The target was the transcriptional regulator MraZ, from an unclassified member of the Elusimicrobiota.

Target sequence: MSIGRYDYSLDPKNRLSVPPKYRETLAQEKGRSFYLTSGMEGCLYLFLPSQWEKLLADDLKMFSLPDKEQERAFKRKFFSEAVEVEPDAQGRILVPQYLKEHAGLRFDVLVQGAGNRAEVWDAKRWTDYEKKMVAPAYKKIGKSLEI

Starting minibinder, 94 residues: GRLAALKEALTDLFRGYQDVLYQRRYALDEEQQRRREEGDDPPAIMADLQAQIDEIEAQAKELRGLFRKLHDATPRAAIEKQGREIRAFIEATQ

Co-folded model of the target and the binder:
């Protein structure tokens, strides 16, 4: 389970630190690499191997659409852009240029848990998105759920 | 160049300590969660744990501010000044 918020920076070689919690979990799974791909709303999704395998196991249900051509188009982009990223000795992963461009990553980068995955956001893009979409939705839904 | 290598070395120092701070936060988060799950959560102890977590977050925020100044620094003297501030911060919070 991926939780927490971590403020990082992207270095000149497009490397990004991964939170110690996520690296510890990777080691516990005896995995070597995370999976990084394009995310919705202009972020990146970062998966532990167990989270990636669960996504693949649920593929037939989660990605099943009435329009099979659109289903294939979504899957082709989502999976063809996915890359295995192994943390280096300093706990950093390489973000390929095409993913950096997809997420509009600049210097300030946010890595945060989203439950069954982590997400990588440009810090300014997240601030705008959070104010416009996340905070209002959380308040509205939280009031409805009485939590 | 030599100046670029200095800035890279200081950046590595910053990232190393940032990782230490996030590791400390992780350890405290795990202790807090363990106590809740086991029902060993006296209010005074939980408040102290939360205060320690808040302090780590404040330290991480201050360290990021110092690094921002290093990142934005251009002349050698400015880079060296920011490096000294980062080193002093690390020494003070270890």
């Amino acid at each position: 389970m991926s939780i927490g918020r971590y403020d990082y920076s992207l270095d000149p070689k497009n490397r990004l630190s991964v939170p110690p919690k996520y690296r510890e979990t990777l080691a516990q799974e005896k995995g070597r690499s995370f999976y990084l791909t394009s995310g919705m709303e202009g972020c990146l999704y970062l998966f532990l191997p167990s989270q990636w395998e669960k996504l693949l196991a649920d593929d037939l249900k989660m990605f099943s659409l009435p329009d099979k051509e659109q289903e294939r188009a979504f899957k082709r982009k989502f999976f063809s852009e996915a890359v295995e990223v192994e943390p280096d000795a300093q706990g950093r992963i390489l973000v390929p240029q095409y993913l950096k461009e997809h997420a509009g990553l600049r210097f300030d980068v946010l890595v945060q848990g989203a439950g069954n995955r982590a997400e990588v956001w440009d810090a300014k893009r997240w601030t705008d998105y959070e104010k416009k979409m996340v905070a209002p939705a959380y308040k509205k839904i939280g009031k409805s759920l009485e939590i | 160049g030599r100046l670029a290598a200095l800035k890279e070395a200081l950046t590595d120092l910053f990232r190393g300590y940032q990782d230490v701070l996030y590791q400390r936060r992780y350890a405290l988060d795990e202790e807090q969660q363990r106590r809740r799950e086991e029902g060993d959560d006296p209010p005074a102890i939980m408040a102290d744990l939360q205060a320690q977590i808040d302090e780590i977050e404040a330290q991480a925020k201050e360290l990021r501010g110092l690094f921002r100044k290093l990142h934005d620094a251009t002349p050698r003297a400015a880079i060296e000044k920011q490096g000294r501030e980062i080193r002093a911060f690390i020494e003070a919070t270890q």

The site on MraZ centred on a strand running from Arg5 to Ser9, a helix bearing Pro20, Lys21, Arg23 and Glu24, and nearby Asp11, Arg92, Phe107 and Asp108. The binder met this surface with its first and second helices.

All structures and binding effects described here were computed, and none was measured in a laboratory. Each mutant was made from the best design so far, called the parent.

## Mutant 1

Carrying R25P, R64H and F67V, the binder was predicted to be far weaker than the parent. No reliable complex emerged. In the parent, Arg25 had hydrogen-bonded to the backbone of target Arg5, Arg64 had paired with target Asp7, and Phe67 had rested on target Phe107. Proline may also have disrupted the first helix, but the changes were not separated.

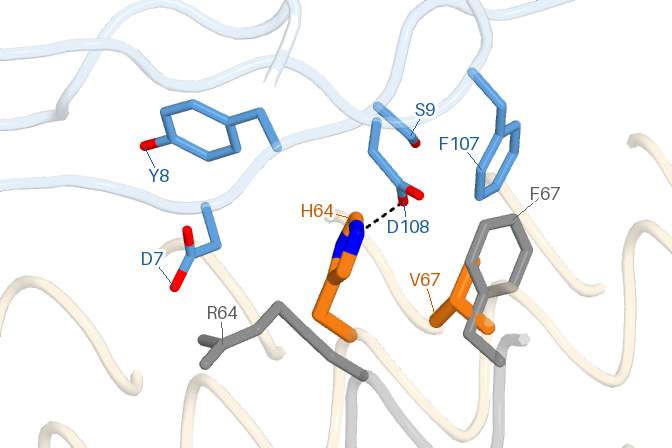
R64H and F67V near target Asp7 and Phe107, with old side chains gray, new ones orange and target residues blue. Dashes in these pictures mark polar contacts in a single prediction; the text follows the consensus of the predictions, so the two can differ.

## Mutant 2

With F14Y, R15F and Q23R on the binder, predicted affinity increased relative to the parent. Binder Arg15 had hydrogen-bonded to target Ser9 but sat near the like charge of target Arg92. Phenylalanine instead lay against target Ser9, Asp11 and Arg92, plausibly replacing repulsion with packing. Binder position 14 still only grazed Ser9, while the new Arg23 kept contact with target Pro20 despite approaching the target's own Arg23. All three first-helix changes were carried forward.

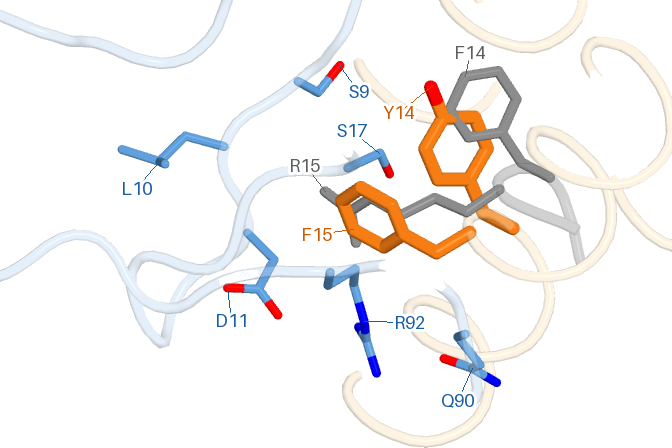
R15F and F14Y beside target Ser9, Asp11 and Arg92.

## Mutant 3

Against the parent, Y26L with T93A likely tied on predicted binding and was not kept. Binder Tyr26 had leaned on target Lys21 and Glu24, whereas leucine met Pro20 and Lys21, suggesting that this helix could accept a nonaromatic partner. Position 93, in the binder's third helix, stayed clear of the target.

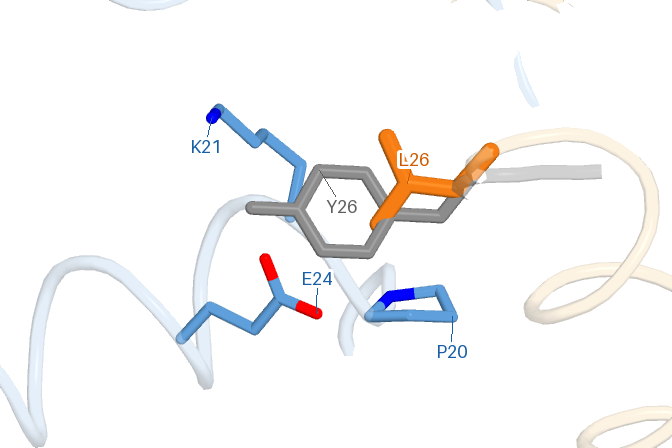
Y26L beside target Pro20, Lys21 and Glu24.

## Mutant 4

Note on Q18E, D19E and R68L: computed binding stayed about level, so the parent stood. Binder Glu18 kept contact with target Tyr8 and added a hydrogen bond to Ser17, while Glu19 preserved the salt bridge to target Arg23. Binder Leu68 still covered target Phe107 but gave up arginine's pairing with Asp108, a loss that was apparently small or offset.

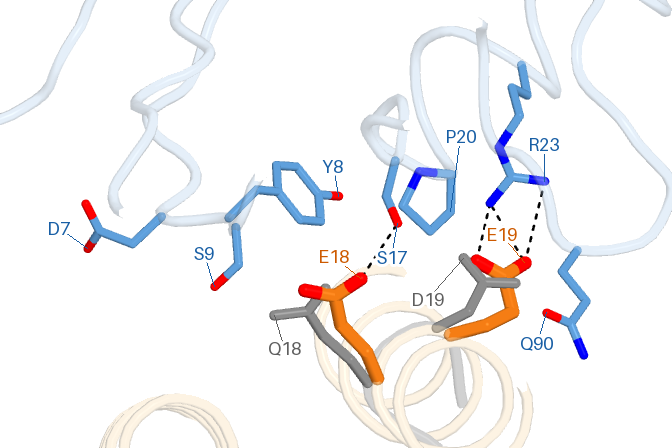
Q18E and D19E near target Tyr8, Ser17 and Arg23.

## Mutant 5

Carrying D12G, F15W and Y22F, the binder was expected to be far weaker than the parent. Glycine removed binder Asp12's salt bridges to target Arg15 and Arg92 and may have loosened the first helix. Tryptophan still lay against target Asp11 and Arg92. Binder Phe22 kept tyrosine's packing but lacked the hydroxyl that had bonded to the backbone of target Asp7. Either polar loss could have mattered.

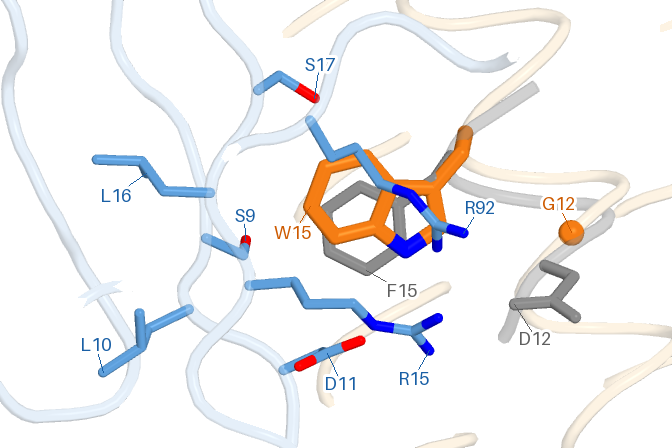
F15W and D12G near target Asp11, Arg15 and Arg92.

## Mutant 6

With Y14R, Y26A and R64V on the binder, modelled affinity decreased relative to the parent. Binder Arg14 gained a hydrogen bond to target Ser9, but Ala26 no longer reached the target helix. On the binder's second helix, Val64 still touched target Asp7, without arginine's salt bridge, backbone hydrogen bond or contact with Tyr8. The shorter side chains seemed to cost more than Arg14 returned.

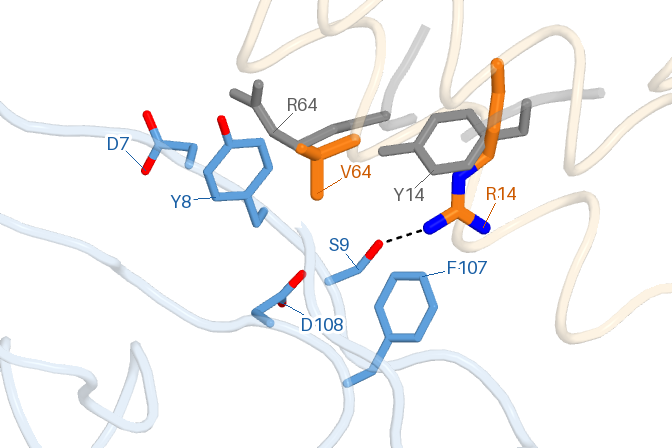
R64V and Y14R along target Asp7, Tyr8 and Ser9.

## Mutant 7

Against the parent, T11I, Y22I and R68L lost heavily on predicted binding. The binder could not be placed with confidence, so its new contacts were unknown. Binder Thr11 had only brushed target Asp11 and Pro12, and R68L had been tolerated in mutant 4. Suspicion therefore fell on losing binder Tyr22, whose ring had nestled among target Tyr6, Tyr8 and Pro20.

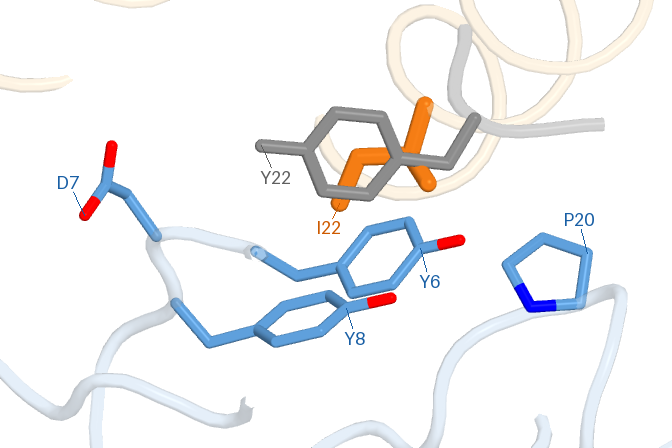
Y22I among target Tyr6, Asp7, Tyr8 and Pro20.

## Mutant 8

Note on Y26F, D48A and F67Y: predicted binding hardly moved, and the parent was retained. Binder Phe26 still lay on target Lys21 and Glu24, and binder Tyr67 kept phenylalanine's contacts with target Ser9 and Phe107. A hydroxyl seemed to matter little on either ring. Binder position 48 made no lasting contact before or after.

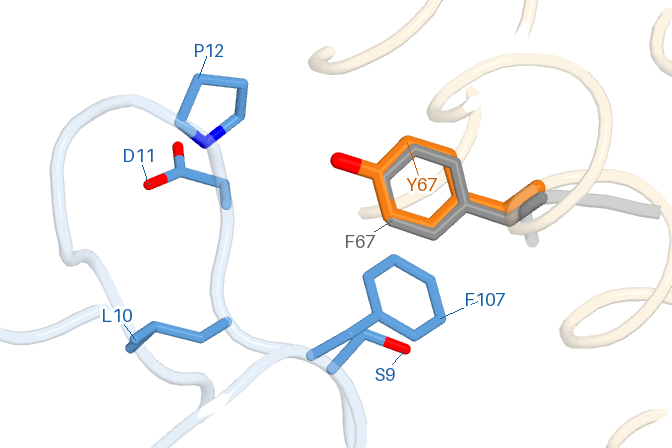
F67Y beside target Ser9, Pro12 and Phe107.

## Mutant 9

Carrying D12L and R64A, the binder was modelled as weaker than the parent. Leucine merely skimmed target Gln90 and Arg92, where aspartate had paired with target Arg15 and Arg92. Alanine lost arginine's whole hold on target Asp7 and Tyr8. Each change removed a complementary charge, which probably contributed to the decline.

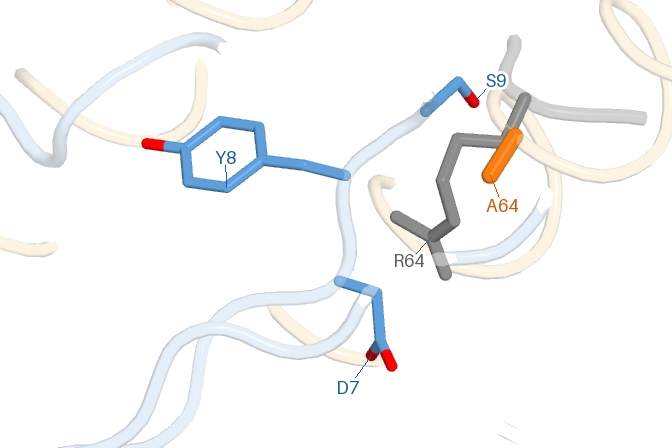
R64A opposite target Asp7, Tyr8 and Ser9.

## Mutant 10

With Q18V, D19S and R23K on the binder, computed affinity fell far below the parent's. Valine stayed on target Tyr8, and lysine, like arginine, sat on target Pro20. Binder Ser19 reduced the salt bridge with target Arg23 to a hydrogen bond, possibly leaving that arginine and binder Lys23 without a balancing negative charge. Binder Arg64 also lost its salt bridge to target Asp7, and valine's poor fit to helices may have added to the cost.

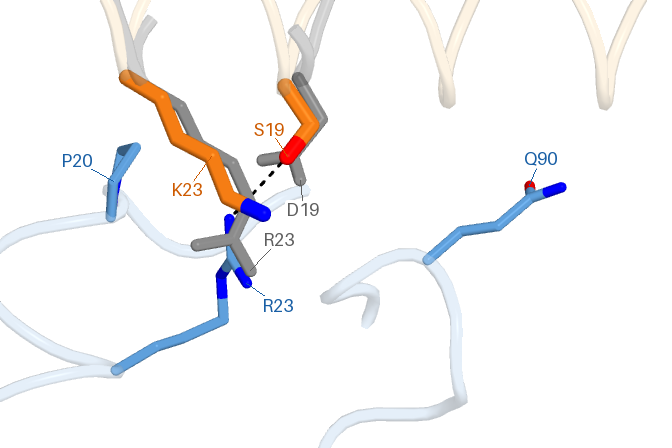
R23K and D19S near target Pro20 and Arg23.

## Mutant 11

Against the parent, Y14A, Y22E and R68Y lost by a wide margin on modelled binding. Binder Glu22 hydrogen-bonded to target Tyr8 but let go of Tyr6 and the Asp7 backbone, placing a charge where a ring seemed better suited. Binder Tyr68 retained target Phe107 without the Asp108 salt bridge, and Ala14 lost a faint contact. Binder Arg64's grip on the target strand also loosened.

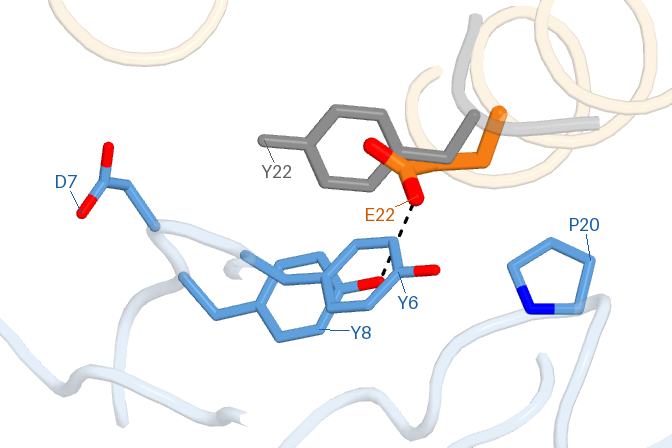
Y22E among target Tyr6, Asp7, Tyr8 and Pro20.

## Mutant 12

Note on D12I, F15H and Y22H: predicted binding went down sharply from the parent. Isoleucine touched target Gln90 but could not replace aspartate's salt bridges. Binder His15 exchanged some packing for hydrogen bonds to target Asp11 and Ser17. Binder His22 kept the ring contacts but bonded to target Tyr8 instead of the Asp7 backbone. The new hydrogen bonds apparently failed to cover losses resembling those of mutant 5.

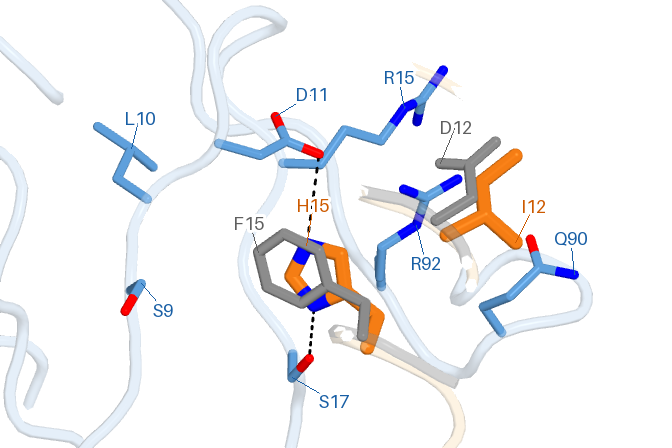
F15H and D12I near target Asp11, Ser17, Gln90 and Arg92.

## Mutant 13

Carrying D12Y, D19L and H71Q, the binder was predicted to be much weaker than the parent. No dependable bound arrangement was found. The first helix had lost the acids facing target Arg15, Arg92 and Arg23, and the second had lost a ring against target Phe107. Poorer charge pairing was a plausible cause, though not an isolated one.

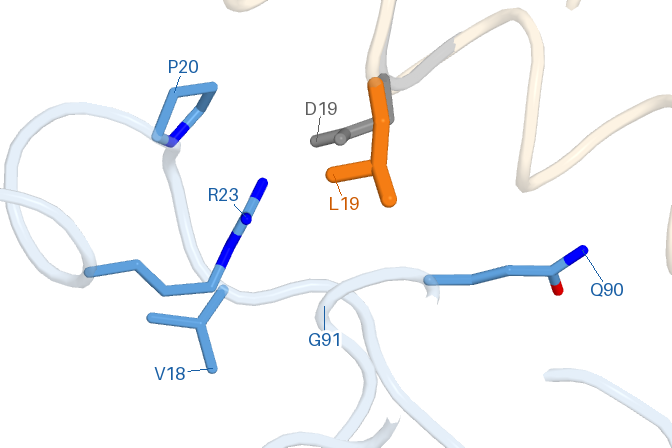
D19L, with the mutant laid onto the parent's pose, near target Pro20 and Arg23.

## Mutant 14

With Y14A, F15N and Q18M on the binder, expected affinity decreased relative to the parent. Methionine maintained contact with target Tyr8, and alanine gave up only a light touch on target Ser9. Binder Asn15 scarcely reached target Ser17 and Arg92, so the missing phenylalanine packing was a likely contributor. Binder Arg64 also slipped from target Tyr8 and the Asp7 backbone.

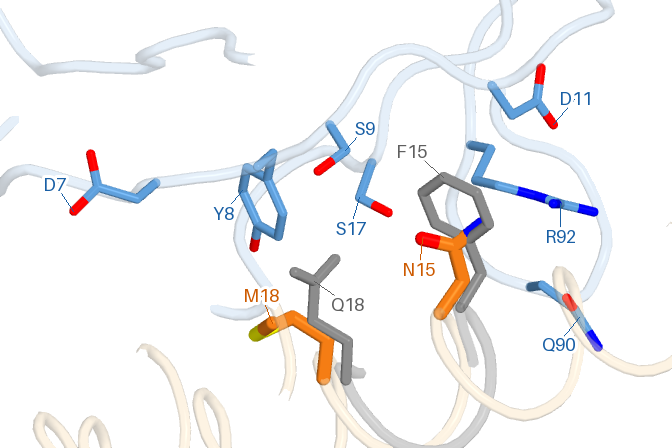
F15N and Q18M near target Tyr8, Ser17 and Arg92.

## Mutant 15

Against the parent, F15H with R64Y lost badly on computed binding. Binder His15 made only glancing contact with target Ser9, Ser17 and Arg92. Binder Tyr64 found hydrogen bonds to target Asp108 and the Tyr8 backbone but abandoned Asp7. Those bonds seemed a poor exchange for phenylalanine's packing and arginine's charge.

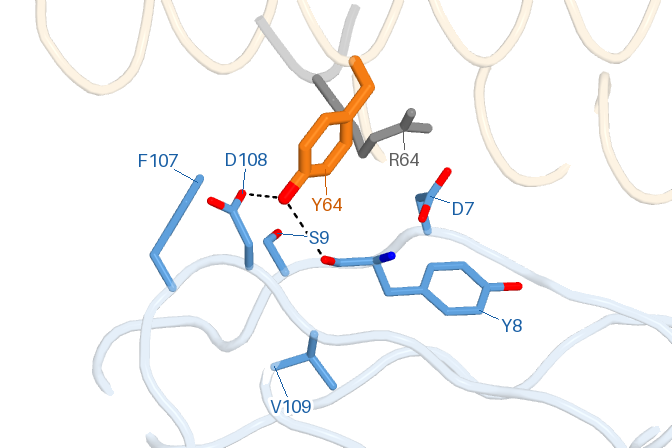
R64Y near target Asp7, Tyr8 and Asp108.

## Mutant 16

Note on D29E, F67Y and H71Y: predicted binding went up, and this mutant became the parent. Binder Tyr71 kept histidine's contact with target Phe107 and also reached Pro12, spanning the neighbouring loops. Binder Tyr67 packed as phenylalanine had, and Glu29 just reached target Tyr6. Since F67Y had been part of a tie in mutant 8, the added reach at 71 was an appealing but unproven explanation. Binder Glu57 now sat near the like charge of target Asp7.

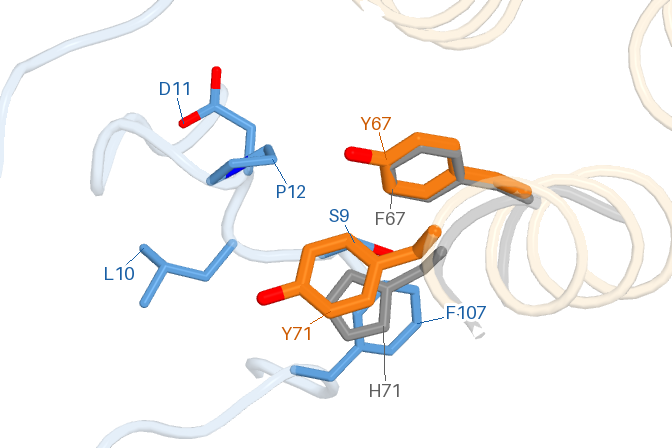
F67Y and H71Y beside target Ser9, Pro12 and Phe107.

## Mutant 17

Carrying D12P, R25A and R64K, the binder was expected to be weaker than the new parent. Proline removed the salt bridge to target Arg92 and may have strained the first helix. Alanine released target Arg5 and Tyr6, and binder Tyr22 lost its backbone hydrogen bond to target Asp7. Binder Lys64 paired with target Asp7 and Asp108, apparently without making up the deficit.

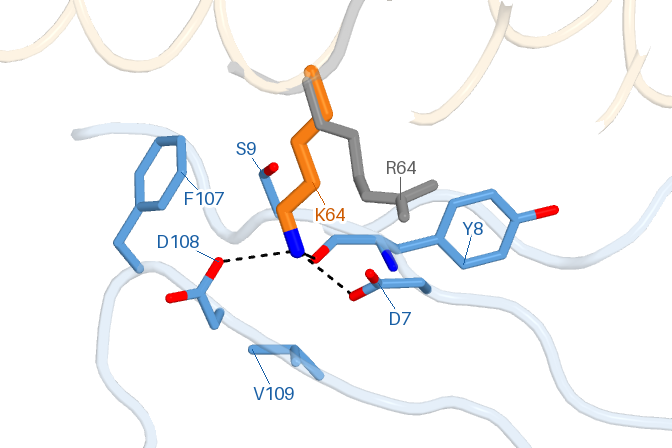
R64K near target Asp7, Tyr8, Phe107 and Asp108.

## Mutant 18

With E57L and G65K on the binder, predicted affinity increased relative to the parent, and both changes were kept. Neither new second-helix side chain made lasting contact with the target, so direct interactions did not explain the gain. Leucine did remove a negative charge near target Asp7, and both changes made this helix more positive, which may have suited the acidic patch at target Asp7 and Asp108.

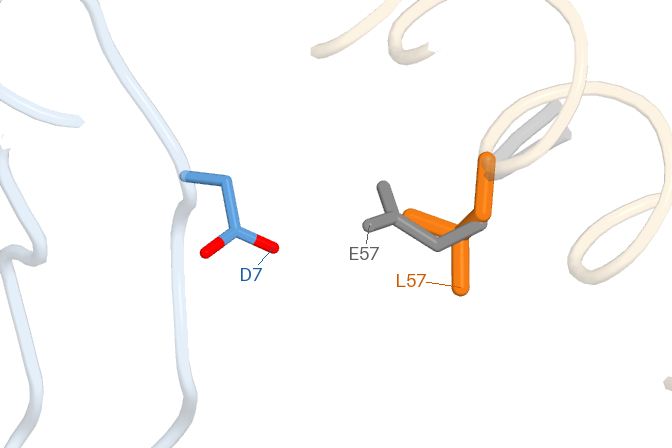
E57L near target Asp7.

## The final design

Mutant 18 was the best overall, with a confidently modelled interface and far better predicted binding than the start. It carried F14Y, R15F, Q23R, D29E, E57L, G65K, F67Y and H71Y.

Final sequence: GRLAALKEALTDLYFGYQDVLYRRRYALEEEQQRRREEGDDPPAIMADLQAQIDEILAQAKELRKLYRKLYDATPRAAIEKQGREIRAFIEATQ

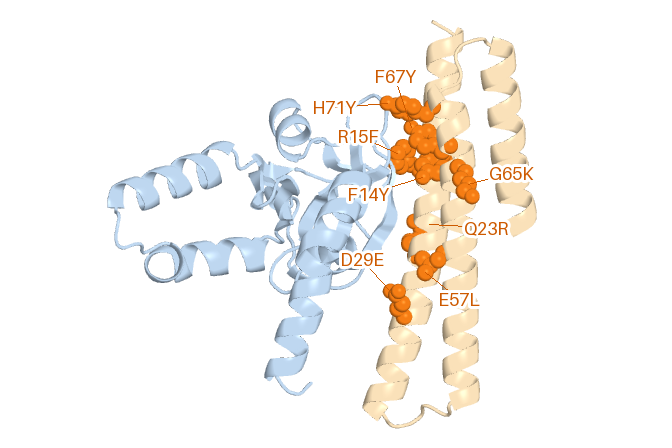
The final complex, with the target pale blue, the binder pale orange and side chains that differ from the start as orange spheres.

## What MraZ wanted from a binder

On the binder's first helix, the predictions favored acids facing the target's arginines: Asp12 for target Arg15 and Arg92, and aspartate or glutamate at 19 for target Arg23. They also favored Phe15 against target Ser9, Asp11 and Arg92, and Tyr22, which combined packing on target Tyr6, Tyr8 and Pro20 with a hydrogen bond to the Asp7 backbone. Binder Arg25 held the same strand at Arg5, while position 26 accepted tyrosine, phenylalanine or leucine.

On the second helix, they favored Arg64 along target Asp7 and Tyr8, aromatic rings at 67 and 71 around target Phe107, and a neutral residue at 57 alongside lysine at 65. Leucine appeared tolerable at 68.

Predicted binding fell in mutants that removed the acid at binder position 12 or 19, replaced Phe15, Tyr22 or Arg64, or put proline into the first helix, even when new hydrogen bonds formed. Because the changes always came in groups, these preferences were inferred from combinations rather than established one residue at a time.